# Minibinder variants against a Methanobacterium anti-anti-sigma factor

Target, an anti-anti-sigma factor from Methanobacterium (possibly a single domain of it): MKITEKIDDNICKLFLDGKLHAYHSIELEKCVNRVIHSGCTCLLLNFKGVDYISSSGLRVVLSSLKQLKKSGGKMVLSNLHPYVMEVFEISGFKQIFEIYGSEEEALKSFEV

Starting binder, a 63-residue minibinder: MSPLEEAKELVKELKKISPEDLLNGDDEEAEDFFFSILEPILEFLEKMSKEERKELREFAKEN

Folding the sequences together gives this model.
Amino acid sequence: MKITEKIDDNICKLFLDGKLHAYHSIELEKCVNRVIHSGCTCLLLNFKGVDYISSSGLRVVLSSLKQLKKSGGKMVLSNLHPYVMEVFEISGFKQIFEIYGSEEEALKSFEV
Amino acid sequence: MSPLEEAKELVKELKKISPEDLLNGDDEEAEDFFFSILEPILEFLEKMSKEERKELREFAKEN
């Protein structure tokens, strides 16, 4: 899995590409921790390139949300593939995450 | 039991832990959710047809 970062002031976008397995989830966790400590208060996880998510991957996404909320920030998700959306539905995580169909809609959620 | 029936039983266990409780709880309490309950569900999900997965999603929504 590859992670691309784009940071603009307090807004950080992480573009995830590949399968979110256990050993790749560590890299996502490190990346999220780094951007929070650099001043990110609005985090977008873009799932356009993600075609698979494991239980460990879902755990890291939840941990990321916890970290953002702990620092007073906000995390949203975008561009979930149908299979990944099914996993969020079955797990009940659709209830606690803000999920958007496009990056543009997700970025609008950061506007107060 | 079929993969769908196995998954439905695990979903009943999954629903005993709310997503809000996971968000507010510690990491150790979450390990059973992810690795003892959810992971087997996802393994069964991979063996299901689209129609069976839809039925599981409806079951999870209703329970």

The site is largely helical, with a hydrophobic patch formed by target L58, L62, L65, V87, I90, F93 and I96. The target also presents basic R59, K66 and K69, acidic E86 and E89, and the tyrosines Y52 and Y83. The starting binder meets this surface mainly with helices 2 and 3, while helix 4 reaches the acidic pair.

All structures and binding effects here are computed estimates that still await experimental testing. Every swap is in the binder, and each mutant is built on and compared with the reference, the best design up to that point.

## L23I, R53E and R57K

The affinity of the L23I, R53E, R57K mutant is predicted to sink far below the reference. In helix 2, L23 rests on target L62 and L65, whereas I23 reaches only target I96. In helix 4, E53 replaces a salt bridge to target E86 with a like charge. K57 still touches target E86 but lacks the arginine's salt bridges to target E86 and E89 and its packing on target I90. Binder L56 also leaves target I90. Both lost packing and poorer charge pairing could contribute.

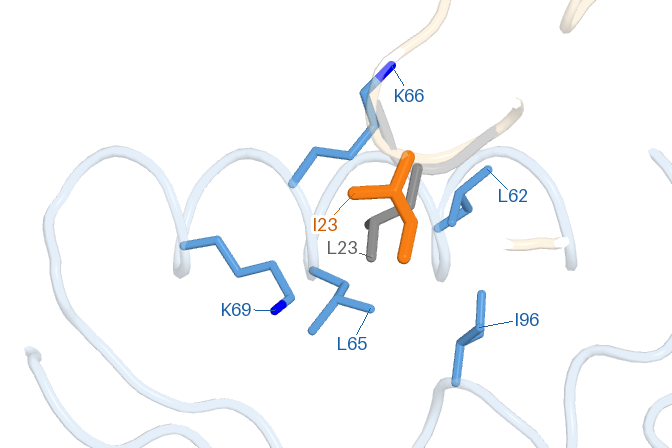
L23I beside target L62, L65, K66, K69 and I96, with the old side chain gray, the new one orange and target residues blue. Dashes in these pictures mark polar contacts in a single prediction; the text counts only contacts that most of the models share.

## A30R, L45Y and E46K

In the modelled complex, A30R, L45Y and E46K together are about affinity-neutral. All lie in helix 3. Y45 keeps the leucine's packing on target Y83 and I90 and adds a hydrogen bond to target E86. K46, like E46, hydrogen-bonds to target Y52. R30, however, brings positive charge near target K66, which loses its backbone hydrogen bonds with binder L22 and G25 and its salt bridge with binder D27. Gains and losses may cancel, and the reference stays.

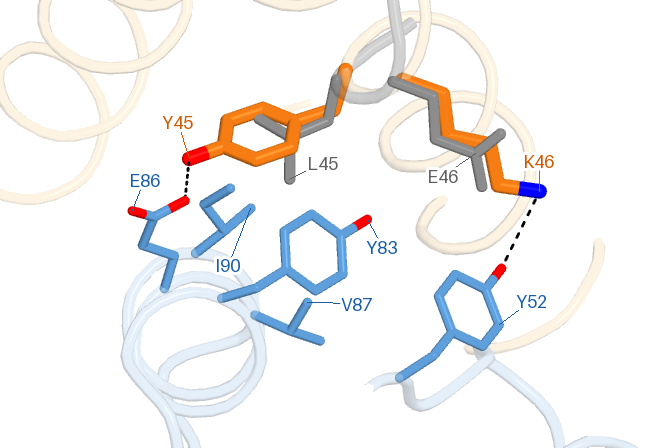
L45Y and E46K with target Y52, Y83, E86, V87 and I90.

## L45Y

L45Y alone is flagged as a predicted affinity gain and becomes the reference. The ring preserves the contacts with target Y83 and I90 and extends to target E86, where the hydroxyl can donate a hydrogen bond. Tyrosine plausibly suits this spot because a greasy surface adjoins an acidic group. The gain comes even though binder R53 loses its salt bridge to target E86, and binder L42 and L56 leave target S55 and I90, respectively. It suggests that A30R, E46K or both masked the benefit in the previous mutant.

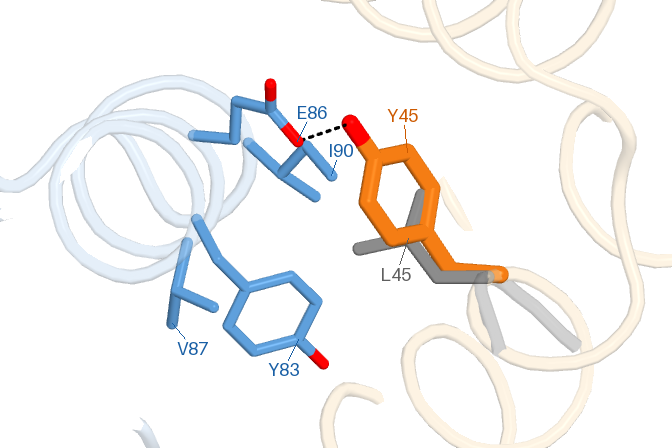
L45Y with target Y83, E86, V87 and I90.

## P19V, E28M and D32N

With P19V, E28M and D32N, the binder is expected to hold the target much as before. V19 in helix 2 retains the proline's contacts with target G92 and I96 and adds target F93 and Q95. Positions 28 and 32 in helix 3 have no lasting target contact before or after, and the salt bridge from binder D27 to target K66 disappears. The wider packing brings no net benefit, so the swaps are dropped.

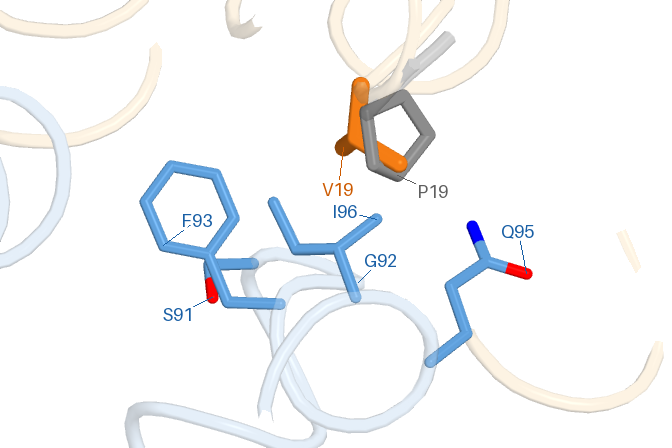
P19V with target S91, G92, F93, Q95 and I96.

## L22D, E31I and Y45M

The predicted affinity of the L22D, E31I, Y45M mutant stays roughly level with the reference, which is kept. D22 gives up the leucine's packing on target F93 and backbone hydrogen bond to target K66. I31 cannot form the salt bridge E31 makes with target R59. M45 packs against target E86 and I90 but loses target Y83 and the hydrogen bond.

Neighbours may compensate. Binder L23 takes up a backbone hydrogen bond to target K66, though it sheds packing on target L65, K66 and K69. Binder D32 pairs with target R59, and binder F34 reaches target S91. The contacts do not fully explain why so many losses are tolerated.

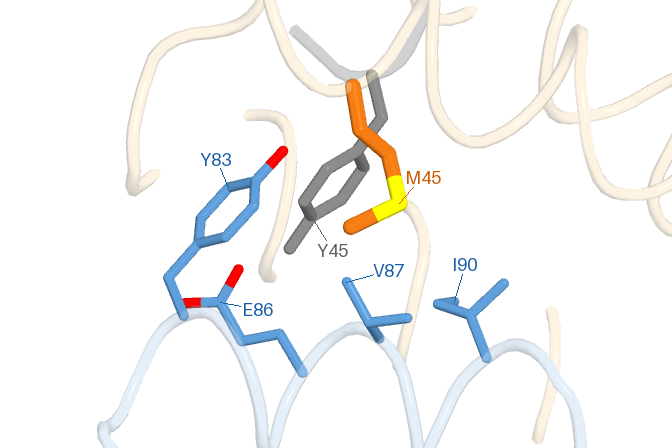
Y45M with target Y83, E86, V87 and I90.

## D32N

Taken alone, D32N is computed to be an affinity-neutral change and is not kept. Neither side chain holds a steady contact with the target. The salt bridge between binder D27 and target K66 is again lost, which suggests that it contributes little.

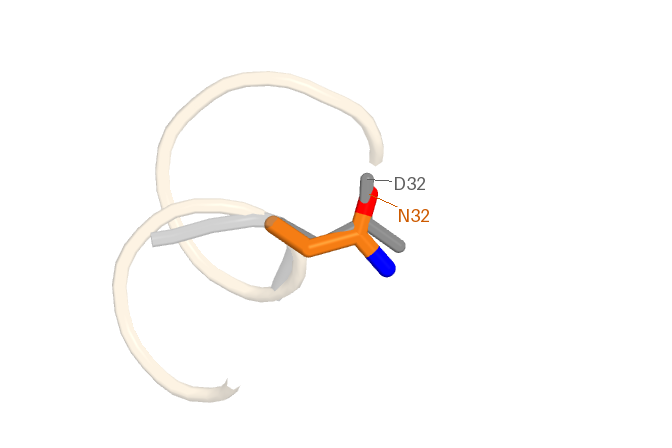
D32N, with no target residue close enough to be drawn.

## E20F, E39G and P40E

The flag on E20F, E39G and P40E is a predicted rise in affinity, and this mutant becomes the reference. In helix 2, E20 touches target I96, while F20 covers both target Q95 and I96. In helix 3, G39 only grazes target S55, on which E39 rested, and position 40 stays clear of the target.

Binder L23 moves from target K66 to I96, binder E31 replaces D27 as the salt-bridge partner of target K66, and binder D32 pairs with target R59. Binder F33 leaves target F93. An aromatic ring is a sensible cover for target I96, but removing a proline and adding a glycine could also let helix 3 settle differently, so no single swap earns the credit.

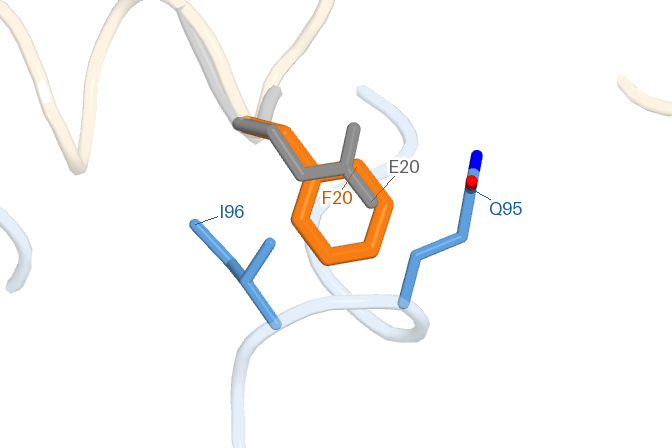
E20F with target Q95 and I96.

## L14F, F34Y and F35Y

L14F, F34Y and F35Y are predicted to make the binder bind worse, and are discarded. F14 in helix 1 packs on target I90 and S91, which leucine only brushes. Y34 stays on target F93 but trades packing on target S91 for a hydrogen bond to its backbone.

In this reference, F35 holds the spot that F34 occupies in the starting design, against target L58, R59, L62 and F93, with a backbone hydrogen bond to target S55. Y35 keeps all of this except target L62. Binder L22 also leaves target F93, and binder E46 loses a hydrogen bond to target Y83. The hydroxyls may be poorly accommodated in this hydrophobic centre, although L14F could share the blame.

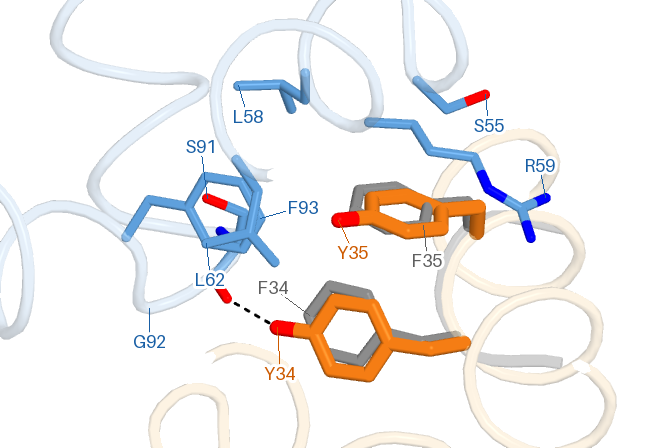
F35Y and F34Y with target S55, L58, R59, L62, S91, G92 and F93.

## L14A, K15H and L38K

The computed affinity of the L14A, K15H, L38K mutant falls far below the reference. A14 and H15 lose helix 1's light contact around target I90 and S91. L38 in helix 3 sits on target S55 and S91, while K38 keeps S91 and hydrogen-bonds to the backbone of target I90.

Binder L22 leaves target F93, binder F34 leaves target S91, and binder F35 loses its hydrogen bond to target S55. New contacts from binder L23 to target K66 and binder K61 to target E89 do not make up for this. Placing a charge among hydrophobic side chains is a likely cost, and the smaller A14 may also loosen the binder's own packing.

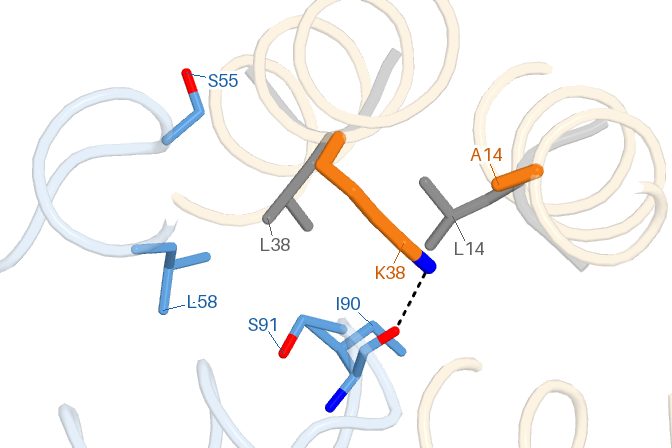
L38K and L14A with target S55, L58, I90 and S91.

## R53E

For the modelled complex, R53E leaves affinity about unchanged, and the reference stands. R53 now only skims target Y83, so there is no salt bridge to lose, and the like charge that E53 places near target E86 is tolerated. This hints that L23I or R57K mattered more in the first mutant, though R53 did have a salt bridge in that earlier background.

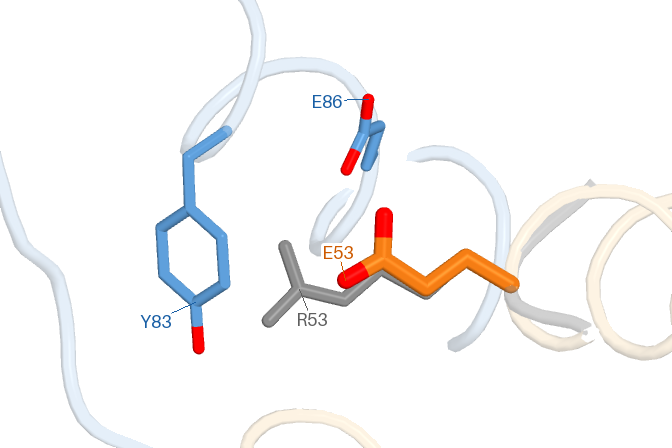
R53E with target Y83 and E86.

## D32Q

D32Q is flagged as making no real difference to predicted affinity and is set aside. D32 forms a salt bridge with target R59, which the neutral glutamine scarcely reaches. That bridge seems dispensable, perhaps because binder E31 also serves target R59 in the reference.

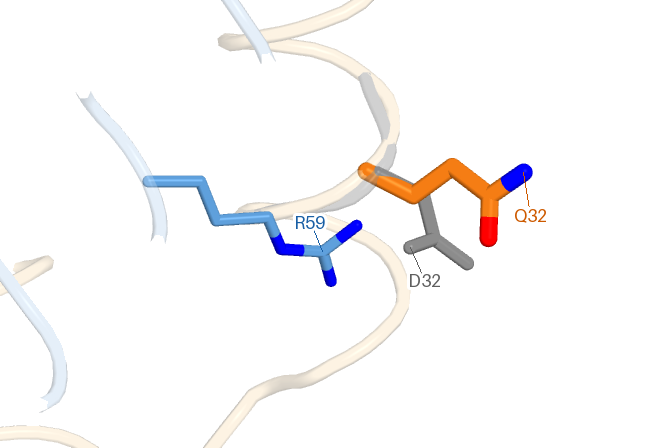
D32Q with target R59.

## L23Y

L23Y is expected to leave binding about where it is, so leucine stays. L23 spans target L62, L65, K69 and I96, whereas tyrosine retains only L65 and K69. Binder N24 gains a hydrogen bond to target K69, and binder D26 gains a salt bridge to target K66. These polar contacts may offset the reduced hydrophobic coverage.

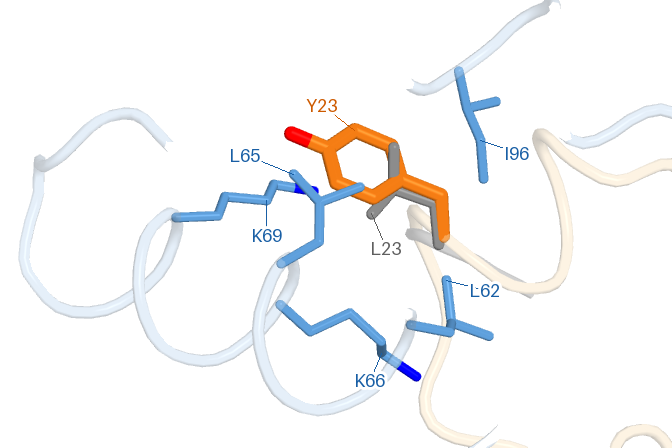
L23Y with target L62, L65, K66, K69 and I96.

## R53Q

The R53Q mutant's affinity is predicted to remain close to that of the unchanged reference. Glutamine drops the arginine's faint contact with target Y83 and makes no steady one of its own. Positive, negative and neutral side chains all appear acceptable here.

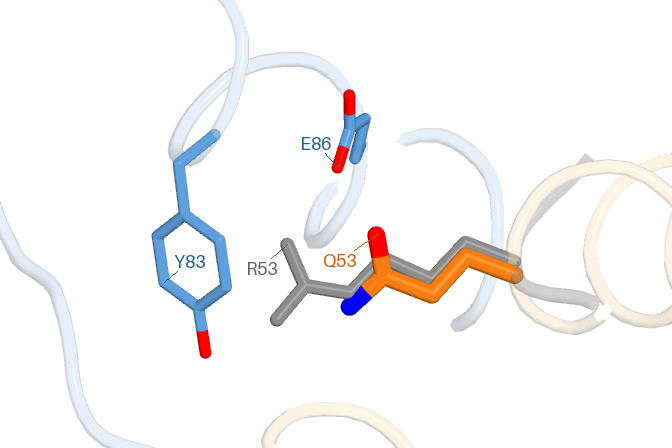
R53Q with target Y83 and E86.

## P19V, E43G and E51A

P19V, E43G and E51A amount to an affinity-neutral change in the model and are not adopted. P19 already covers target G92, F93 and I96, and valine adds only target Q95. Positions 43 in helix 3 and 51 in helix 4 make no lasting target contact with either side chain, so the interface changes little.

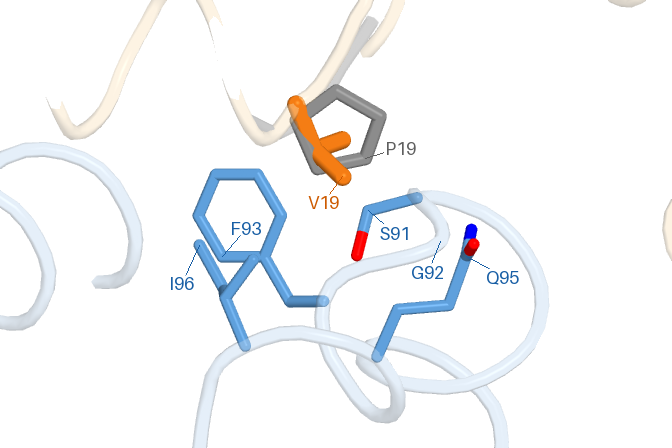
P19V with target S91, G92, F93, Q95 and I96.

## P19V, R53Q and N63Q

The P19V, R53Q, N63Q mutant is flagged as neither gaining nor losing predicted affinity, and the reference holds. V19 again adds target Q95, Q53 lets go of target Y83, and the terminal position 63 remains off the interface. Proline and valine look interchangeable at position 19, probably because both are compact and nonpolar.

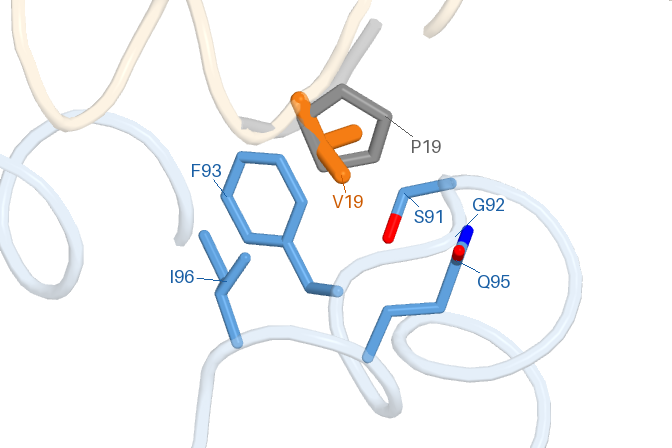
P19V among target S91, G92, F93, Q95 and I96.

## F33K, R53Q and K61A

With F33K, R53Q and K61A, the binder is predicted to bind much like the reference, so none is kept. Position 33 in helix 3 and position 61 in helix 4 lack steady target contacts before and after. Q53 brushes target E86 in place of Y83. F33 no longer touches target F93 in this reference, which may explain why lysine is tolerated.

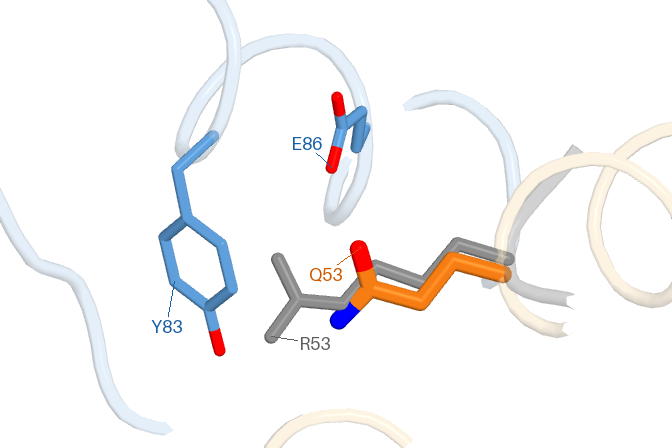
R53Q near target Y83 and E86.

## L14Y, L23P and Y45F

The modelled affinity of the L14Y, L23P, Y45F mutant drops far below the reference. Y14 turns a light touch into a hydrogen bond with the backbone of target I90. P23 keeps target L62, L65 and I96 but loses K69. F45 retains the ring's packing and adds target V87, but cannot hydrogen-bond to target E86.

Binder E31 gains packing on target R59, and binder R53 engages target Y83 and E86. Helix 2 loosens, however: P19 and L22 leave target F93, and F20 leaves target I96. Proline may distort that helix. The missing hydroxyl seems an insufficient explanation by itself, since the Y45M mutant also lacks it and holds level.

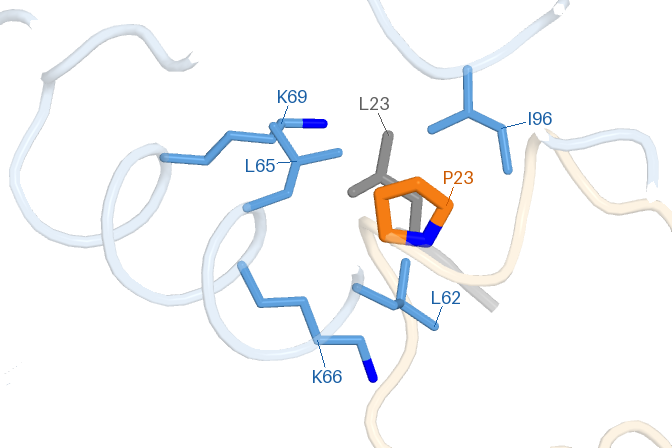
L23P with target L62, L65, K66, K69 and I96.

## P19L, F20Y and Y45W

Together, P19L, F20Y and Y45W are computed to reduce affinity, and the reference is retained. L19 keeps target G92 and F93 but loses I96, and Y20 loses the phenylalanine's hold on target Q95 and I96. W45 packs much as tyrosine does, without the hydrogen bond to target E86.

Binder L23 also leaves target I96, while binder L22 and F34 leave target F93 and S91. Packing gained by binder L23, L38 and L56, on target K66, L58 and I90 respectively, falls short. Uncovering target I96 is a plausible cause, though none of the swaps is tested alone.

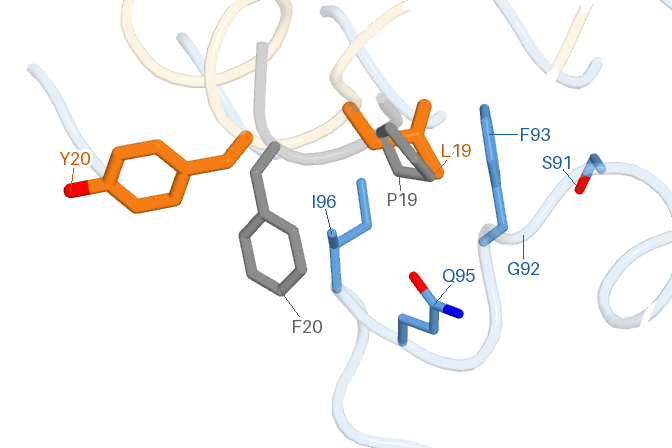
P19L and F20Y with target S91, G92, F93, Q95 and I96.

## The final design

The best design overall carries L45Y, E20F, E39G and P40E. It is predicted to bind far better than the starting binder, and its interface is modelled with confidence.

Final sequence: MSPLEEAKELVKELKKISPFDLLNGDDEEAEDFFFSILGEILEFYEKMSKEERKELREFAKEN

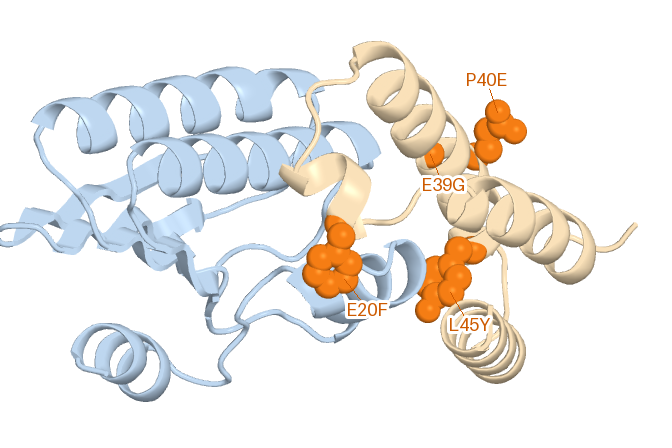
The whole final complex, with the target pale blue, the binder pale orange and the side chains that differ from the start as orange spheres.

## What this target wants from a binder

The predictions favor continuous nonpolar cover over target L58, L62, F93 and I96. Binder F34, F35 and L38 supply it from helix 3, with L42 extending it to target V87. Helix 2 contributes a compact residue at 19, phenylalanine at 20 and leucines at 22 and 23, although the mutants carrying L22D or L23Y hold level as neighbouring contacts shift.

At binder position 45 the predictions favor tyrosine, which packs on target Y83 and I90 and hydrogen-bonds to target E86. It is the only swap that improves predicted binding in isolation. Around the rim, the best model pairs binder E31 with target R59 and K66, binder E46 with target Y52 and Y83, and binder R57 with target E86 and E89. Binder positions 32 and 53 tolerate the swaps tested singly.

The predictions disfavor mutants that put lysine at 38, hydroxyls on the rings at 34 and 35, or proline at 23, and those that strip helix 2 from target I96 or remove the salt bridges of R57. Every mutant altering L14 also fares worse. These warnings all come from combined swaps, but they suggest that an added hydrogen bond or salt bridge is unlikely to repay disturbed packing at the hydrophobic centre.